Mutating a minibinder against a DUF4870 protein

Our target is a DUF4870 domain-containing protein from a Chloroflexota bacterium.

Target sequence: MENKSELIEQLQSLIAIKILHAIALSFSFLYGPLTGLAWIIICLKNKKFEWDASTNTINFTALVVFLVLVWTKRLLDKKIETIKSKLAG

Starting binder: PFKFLAYPAKVFMQDDEELVMEKPFEAMGRTLAKVADRADEVEGPEDAYRVVGESGDEVARELQ

Predicted starting complex, target first:
């Protein structure tokens, strides 16, 4: 039986998922930690804490999503490495 | 607000976990420093998004 063909197909599917996952990571990074920290810095420099509840909610939600995606990236990369190791061996 | 999505996406495709986290955080730090220099230009949320986007684009071009 040709396990290599099965493993190659699985690897191709995981790489496609990794590309989509990387795009999601990029969006969550831009709207989560980057814009959130920038807003906090601006408020501190202007010595005014004018908070928009909607803006804070979006930044906090994106931060949580970013952290979840960072964690799942490790799981995805580990699975890809396992399949690559099976192909080499 | 960020026109150069390709830079962070390219970085997140890399397998090295240390490199993946180091490069986005370096770009973030430089962007925030530029934003801090322009904080007095910001009167409301629209100005904040514009300043952040422009600063991020400058950093992305510098890192190419």
């Amino acid at each position: 039986m040709e396990n290599k063909s099965e493993l190659i197909e699985q690897l191709q599917s995981l790489i496609a998922i990794k590309i989509l996952h990387a795009i999601a990571l990029s969006f969550s990074f831009l709207y989560g930690p980057l814009t959130g920290l920038a807003w906090i810095i601006i408020c501190l420099k202007n010595k005014k804490f004018e908070w928009d509840a909607s803006t804070n909610t979006i930044n906090f939600t994106a931060l949580v999503v970013f952290l979840v995606l960072v964690w799942t990236k490790r799981l995805l990369d580990k699975k890809i490495e396992t399949i690559k190791s099976k192909l080499a061996g | 607000p960020f026109k150069f999505l390709a830079y962070p996406a390219k970085v997140f495709m890399q397998d090295d976990e240390e490199l993946v986290m180091e490069k986005p955080f370096e770009a973030m730090g430089r962007t925030l420093a530029k934003v801090a220099d322009r904080a007095d230009e910001v009167e409301g949320p629209e100005d904040a998004y514009r300043v952040v986007g422009e600063s991020g684009d400058e950093v992305a071009r510098e890192l190419q």

Every structure and binding outcome here is computed, with no measurement behind it.

We begin with two binder mutations, Q14S in a loop and P24A in helix 2. The starting binder cannot be placed reliably on the target, so neither old residue has contacts we can trust. Predicted affinity rises sharply. The backbone of S14 now hydrogen-bonds to target K73, and A24 grazes target F29. Removing a proline may steady the helix, but we cannot divide the credit. This design becomes our baseline.

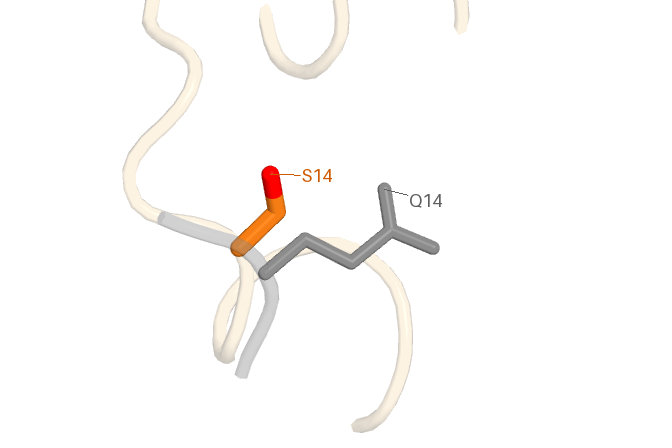
Q14S, with no target residue near enough to draw; close-ups show old side chains in gray, new ones in orange and target residues in blue. Each close-up shows one of several predicted models, with close polar atoms joined by dashes; the text goes by what most predictions agree on, which may be fewer bonds.

Next we try A24Y with Y49L. A24 has only that light touch on target F29, while Y49, in helix 3, rests against target Y31 and T35. The pair is predicted to weaken binding greatly, and we keep neither. The binder again lacks a reliable placement. Tyrosine may crowd position 24, or leucine may be a poor substitute for the ring at 49.

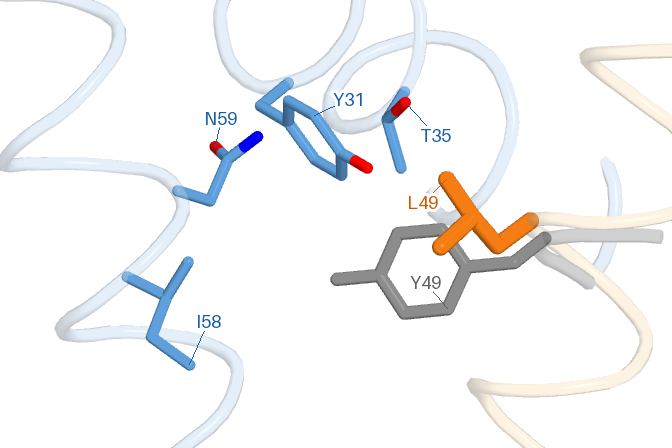
Y49L beside target Y31, T35, I58 and N59.

Now take D40E in helix 2 and P45G in helix 3. D40 just brushes target N46, as P45 does target W39 and T55. Predicted affinity falls steeply, so the baseline stands. There are no dependable new contacts to inspect. Perhaps flexible glycine loosens the start of helix 3, though the glutamate could also be responsible.

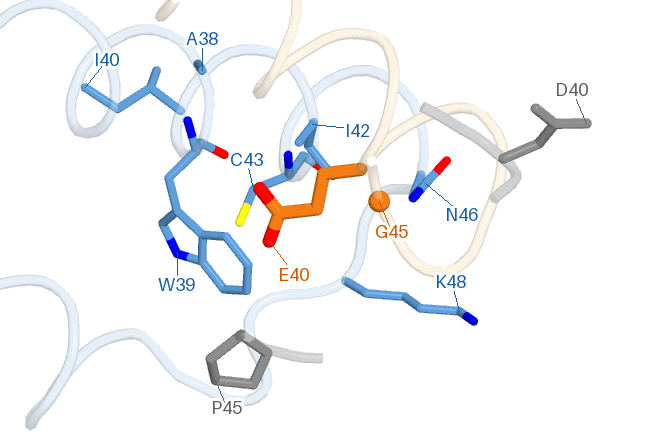
P45G and D40E laid onto the baseline pose, near target W39, I42 and N46.

A48M lengthens a helix 3 alanine that sits against target W39. This is predicted to strengthen binding, and we carry it forward. M48 now meets target T35, and its flexible, nonpolar chain probably fills space that alanine cannot reach.

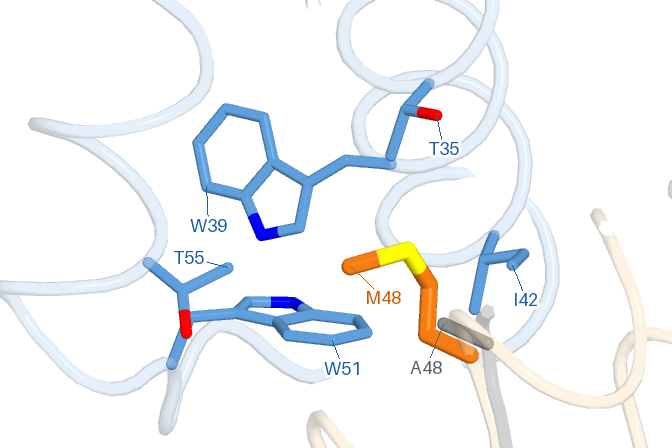
A48M among target T35, W39, I42, W51 and T55.

At the binder's N-terminus, P1I replaces a proline with no lasting target contact. Predicted affinity falls a long way, and proline stays. Isoleucine finds no steady partner either, so the contacts do not explain this result.

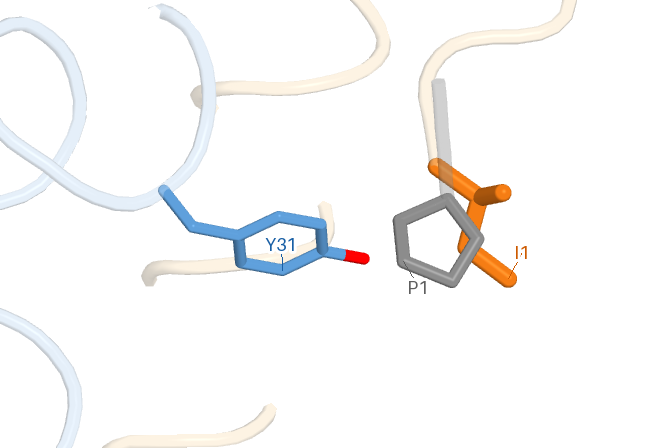
P1I with target Y31.

Next door in helix 1, F2M changes a phenylalanine that lies against target L30 and Y31. The mutation is predicted to weaken binding severely, and we drop it. M2 holds no persistent contact, although binder M48 picks up target I42. A flexible chain apparently cannot replace the flat ring here.

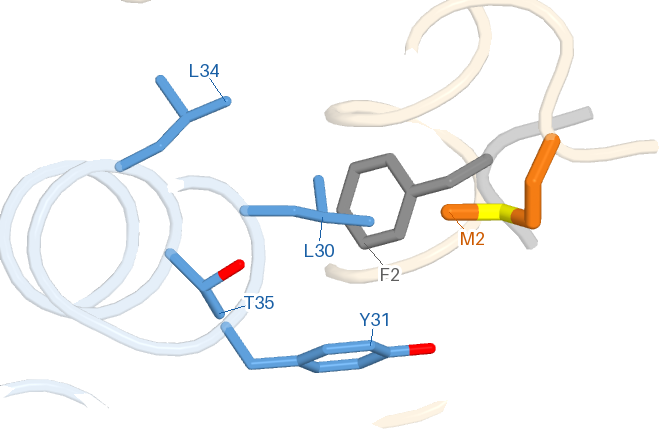
F2M near target L30, Y31, L34 and T35.

F2H swaps that same partner of target L30 and Y31 for a smaller, polar ring. Predicted affinity falls, though less drastically, and F2 remains. H2 makes no stable contact, which suggests that being aromatic is not enough for this greasy patch.

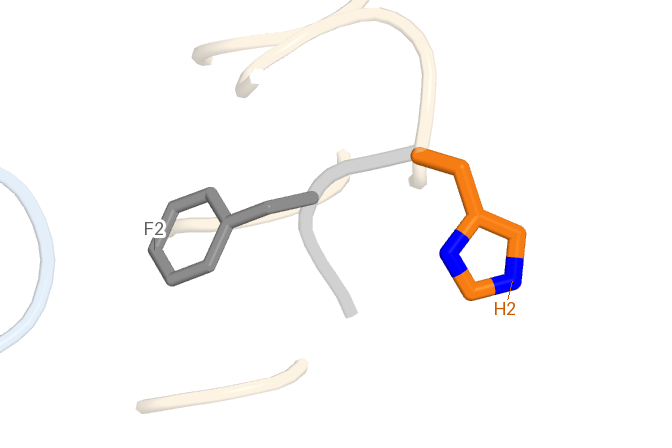
F2H, with the baseline binder laid onto the new pose and no target residue near enough to draw.

With F2N, the ring against target L30 and Y31 gives way to a short amide. We see a large fall in predicted affinity and keep the baseline. N2 has no regular partner, and binder V42 loses its backbone hydrogen bond to target N46, while binder M48 gains target I42. All three substitutions give up the phenylalanine's packing, the likely common cause.

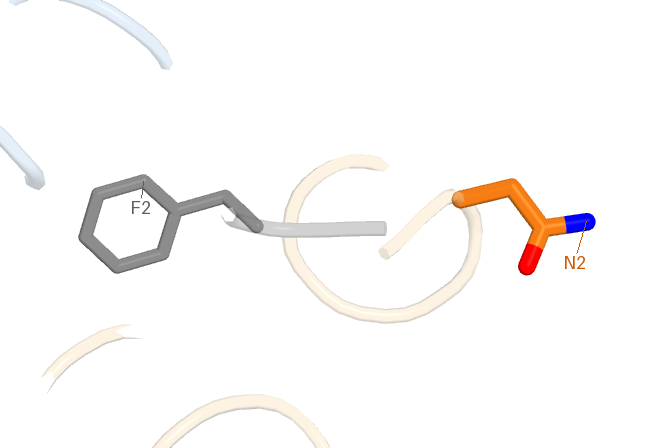
F2N, with the baseline binder overlaid on the new pose and no target residue within drawing range.

Further along helix 1, P8M replaces a proline that touches target S26. Predicted affinity rises greatly, and M8 joins the baseline. It contacts both S26 and F29 on the target, and its neighbors adjust: binder F4 gains target F29, the backbone of binder L5 hydrogen-bonds to target S26, and binder A9 trades its backbone hydrogen bond to S26 for packing against target I23. Binder V52 loses its packing against target L34. Methionine probably helps twice, by adding nonpolar surface and by restoring the backbone NH that a helix uses and proline lacks.

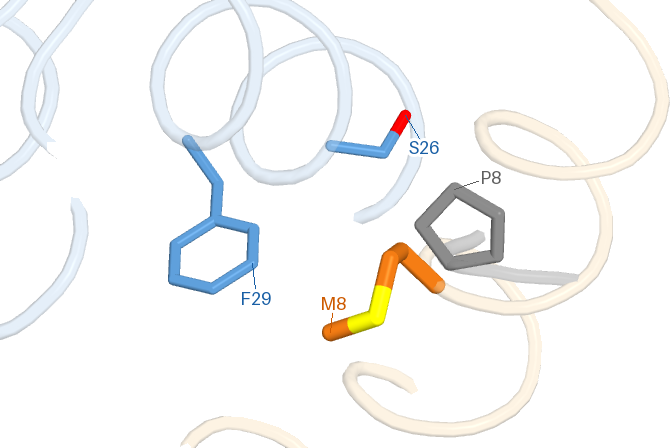
P8M with target S26 and F29.

M13D puts a charge at the end of helix 1, where methionine leans on target K18, I19 and A22 and makes a backbone hydrogen bond to K18. Predicted affinity is essentially unchanged, so we retain M13. D13 keeps only the hydrogen bond. Either the packing matters little, or attraction to the lysine offsets its loss.

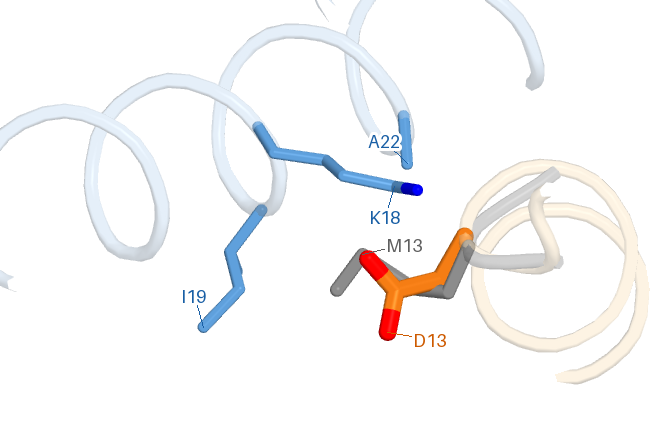
M13D beside target K18, I19 and A22.

We then combine S14E and M48L. S14 bonds through its backbone to target K73, and M48 in this baseline touches target T35, W39 and I42. Predicted affinity holds level, and neither mutation is adopted. E14 preserves the bond, as we might expect of a backbone interaction. L48 touches target T35, A38 and W39, so another sizeable nonpolar residue seems to serve. Elsewhere, binder V52 gains target L34, and binder A39 loses target I42.

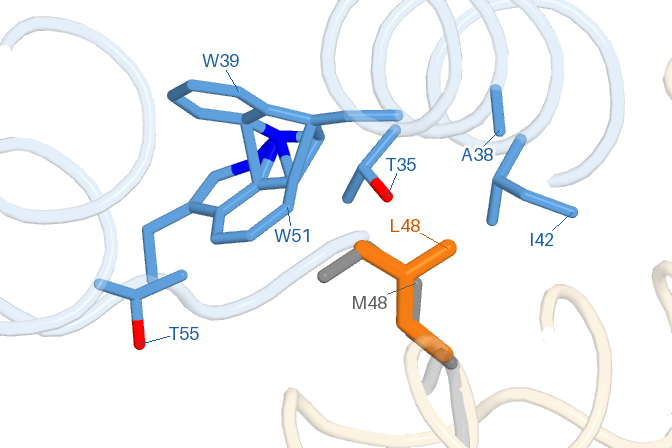
M48L among target T35, A38, W39 and I42.

F12Y adds a hydroxyl to a helix 1 ring nestled among target A22, L25, S26, F29 and F66. The design is predicted to bind about as well, and F12 stays. Y12 keeps A22, L25 and S26 but lets go of the two target phenylalanines, which suggests that the remaining packing suffices.

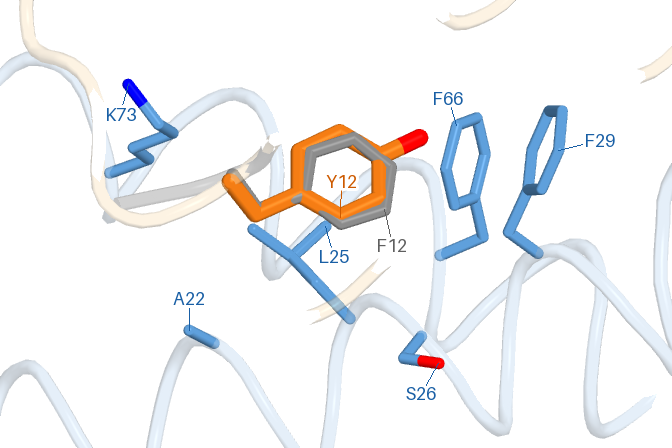
F12Y with target A22, L25, S26, F29 and F66.

Consider now M8Y with M28S. M8 lies against target S26 and F29, and M28, in helix 2, covers target F29, L34 and L37. Together they are predicted to weaken binding, so both methionines remain. Y8 keeps the same partners, but S28 only skims F29 and L34. Binder F4 and A24 also lose target F29, and binder T31 loses target L34. Small, polar serine may leave this hydrophobic patch poorly covered, although the bulky tyrosine could also disturb it.

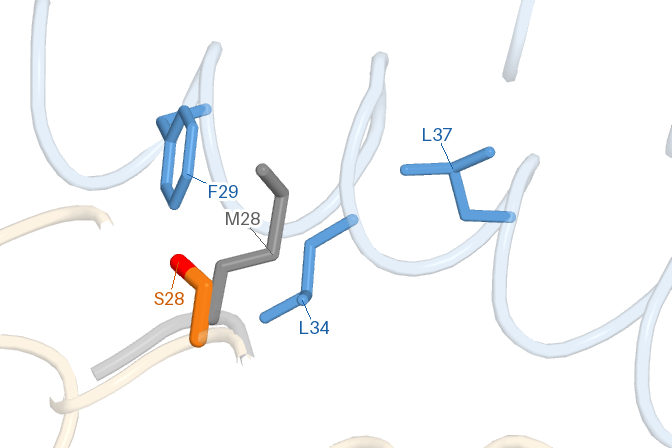
M28S facing target F29, L34 and L37.

In helix 2, A39E replaces an alanine that touches target I42 and K45 and forms a backbone hydrogen bond to target N46. Predicted affinity hardly moves, and we keep alanine. E39 retains only K45. Binder P45, M48 and V52 gain target W39, A38 and L34 respectively, while binder V42 loses target I42 and M48 loses target T35. These shifts may cancel out.

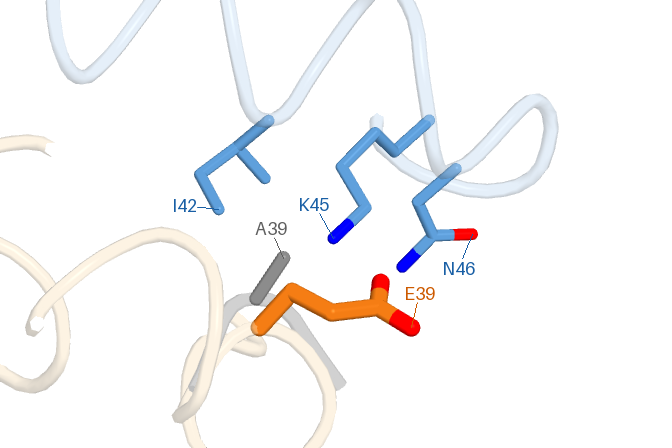
A39E near target I42, K45 and N46.

V52L enlarges a helix 3 valine that only just reaches target L30, L34, T35 and A38. There is no appreciable change in predicted affinity, and the baseline stands. L52 settles against L30, L34 and T35. Binder A36 and V42 gain packing with target K45 and F49 respectively, and the backbones of binder E43 and target E50 hydrogen-bond. However, binder A39 loses target I42, and binder M48 loses target T35. The interface seems to rearrange without fitting better overall.

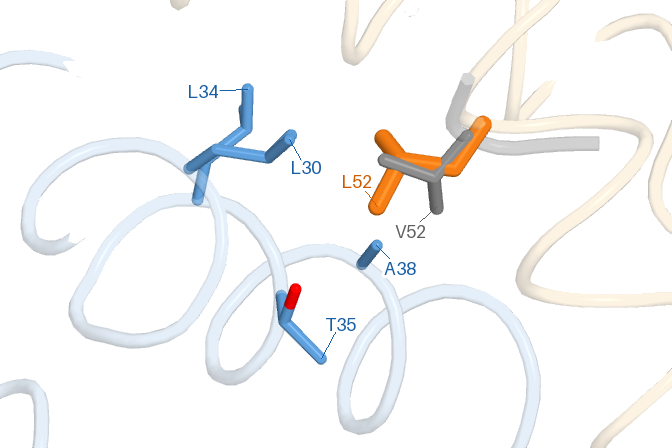
V52L with target L30, L34, T35 and A38.

D15E extends a binder loop aspartate that touches target D77 and sits near the similarly negative target E81. Predicted affinity stays about the same, so D15 remains. E15 loses the D77 contact and is still close to E81, so any repulsion probably persists.

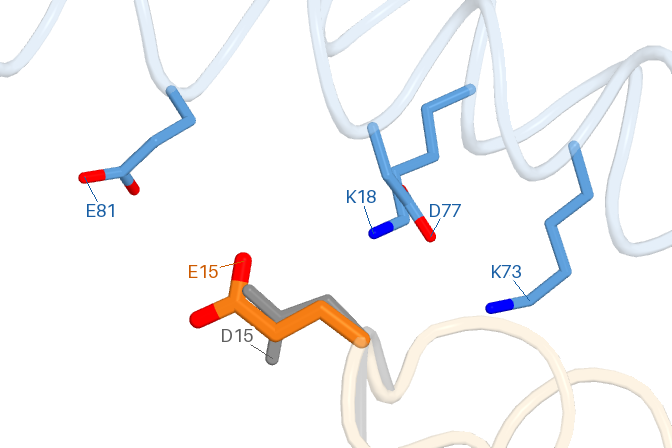
D15E near target K18, K73, D77 and E81.

Our best design therefore carries Q14S, P24A, A48M and P8M. Its predicted affinity is far above that of the start, and its interface is modelled with confidence.

Final binder: PFKFLAYMAKVFMSDDEELVMEKAFEAMGRTLAKVADRADEVEGPEDMYRVVGESGDEVARELQ

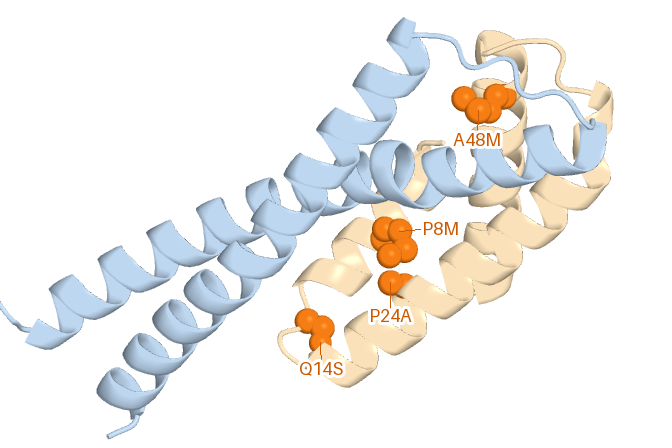
The final complex, with the target pale blue, the binder pale orange and the side chains that differ from the start as orange spheres.

So what does this target want? The predictions favor nonpolar side chains, presented on helices, along its hydrophobic stretch from I19 to I42. Binder F4, L5, M8 and an aromatic ring at 12 cover the area around target S26 and F29, while binder M28 and L32 cover target L34 and L37. Near target Y31, T35 and W39, the favored binder has a sizeable nonpolar residue at 48 and keeps Y49, though the evidence for Y49 and M28 comes from paired mutations. Polar contacts flank this core: backbone hydrogen bonds to target K18, K45, N46 and K73, and a salt bridge from binder E17 to target R74.

The predictions also favor avoiding proline at binder position 8, and possibly 24, but this is no rule against all prolines, since designs that replace P1 or P45 fare much worse. They favor keeping binder F2 too, even though it is not among the final model's contacts. Beyond that, the extra charges and conservative swaps tried at 12 through 15, 39 and 52 bring no predicted gain.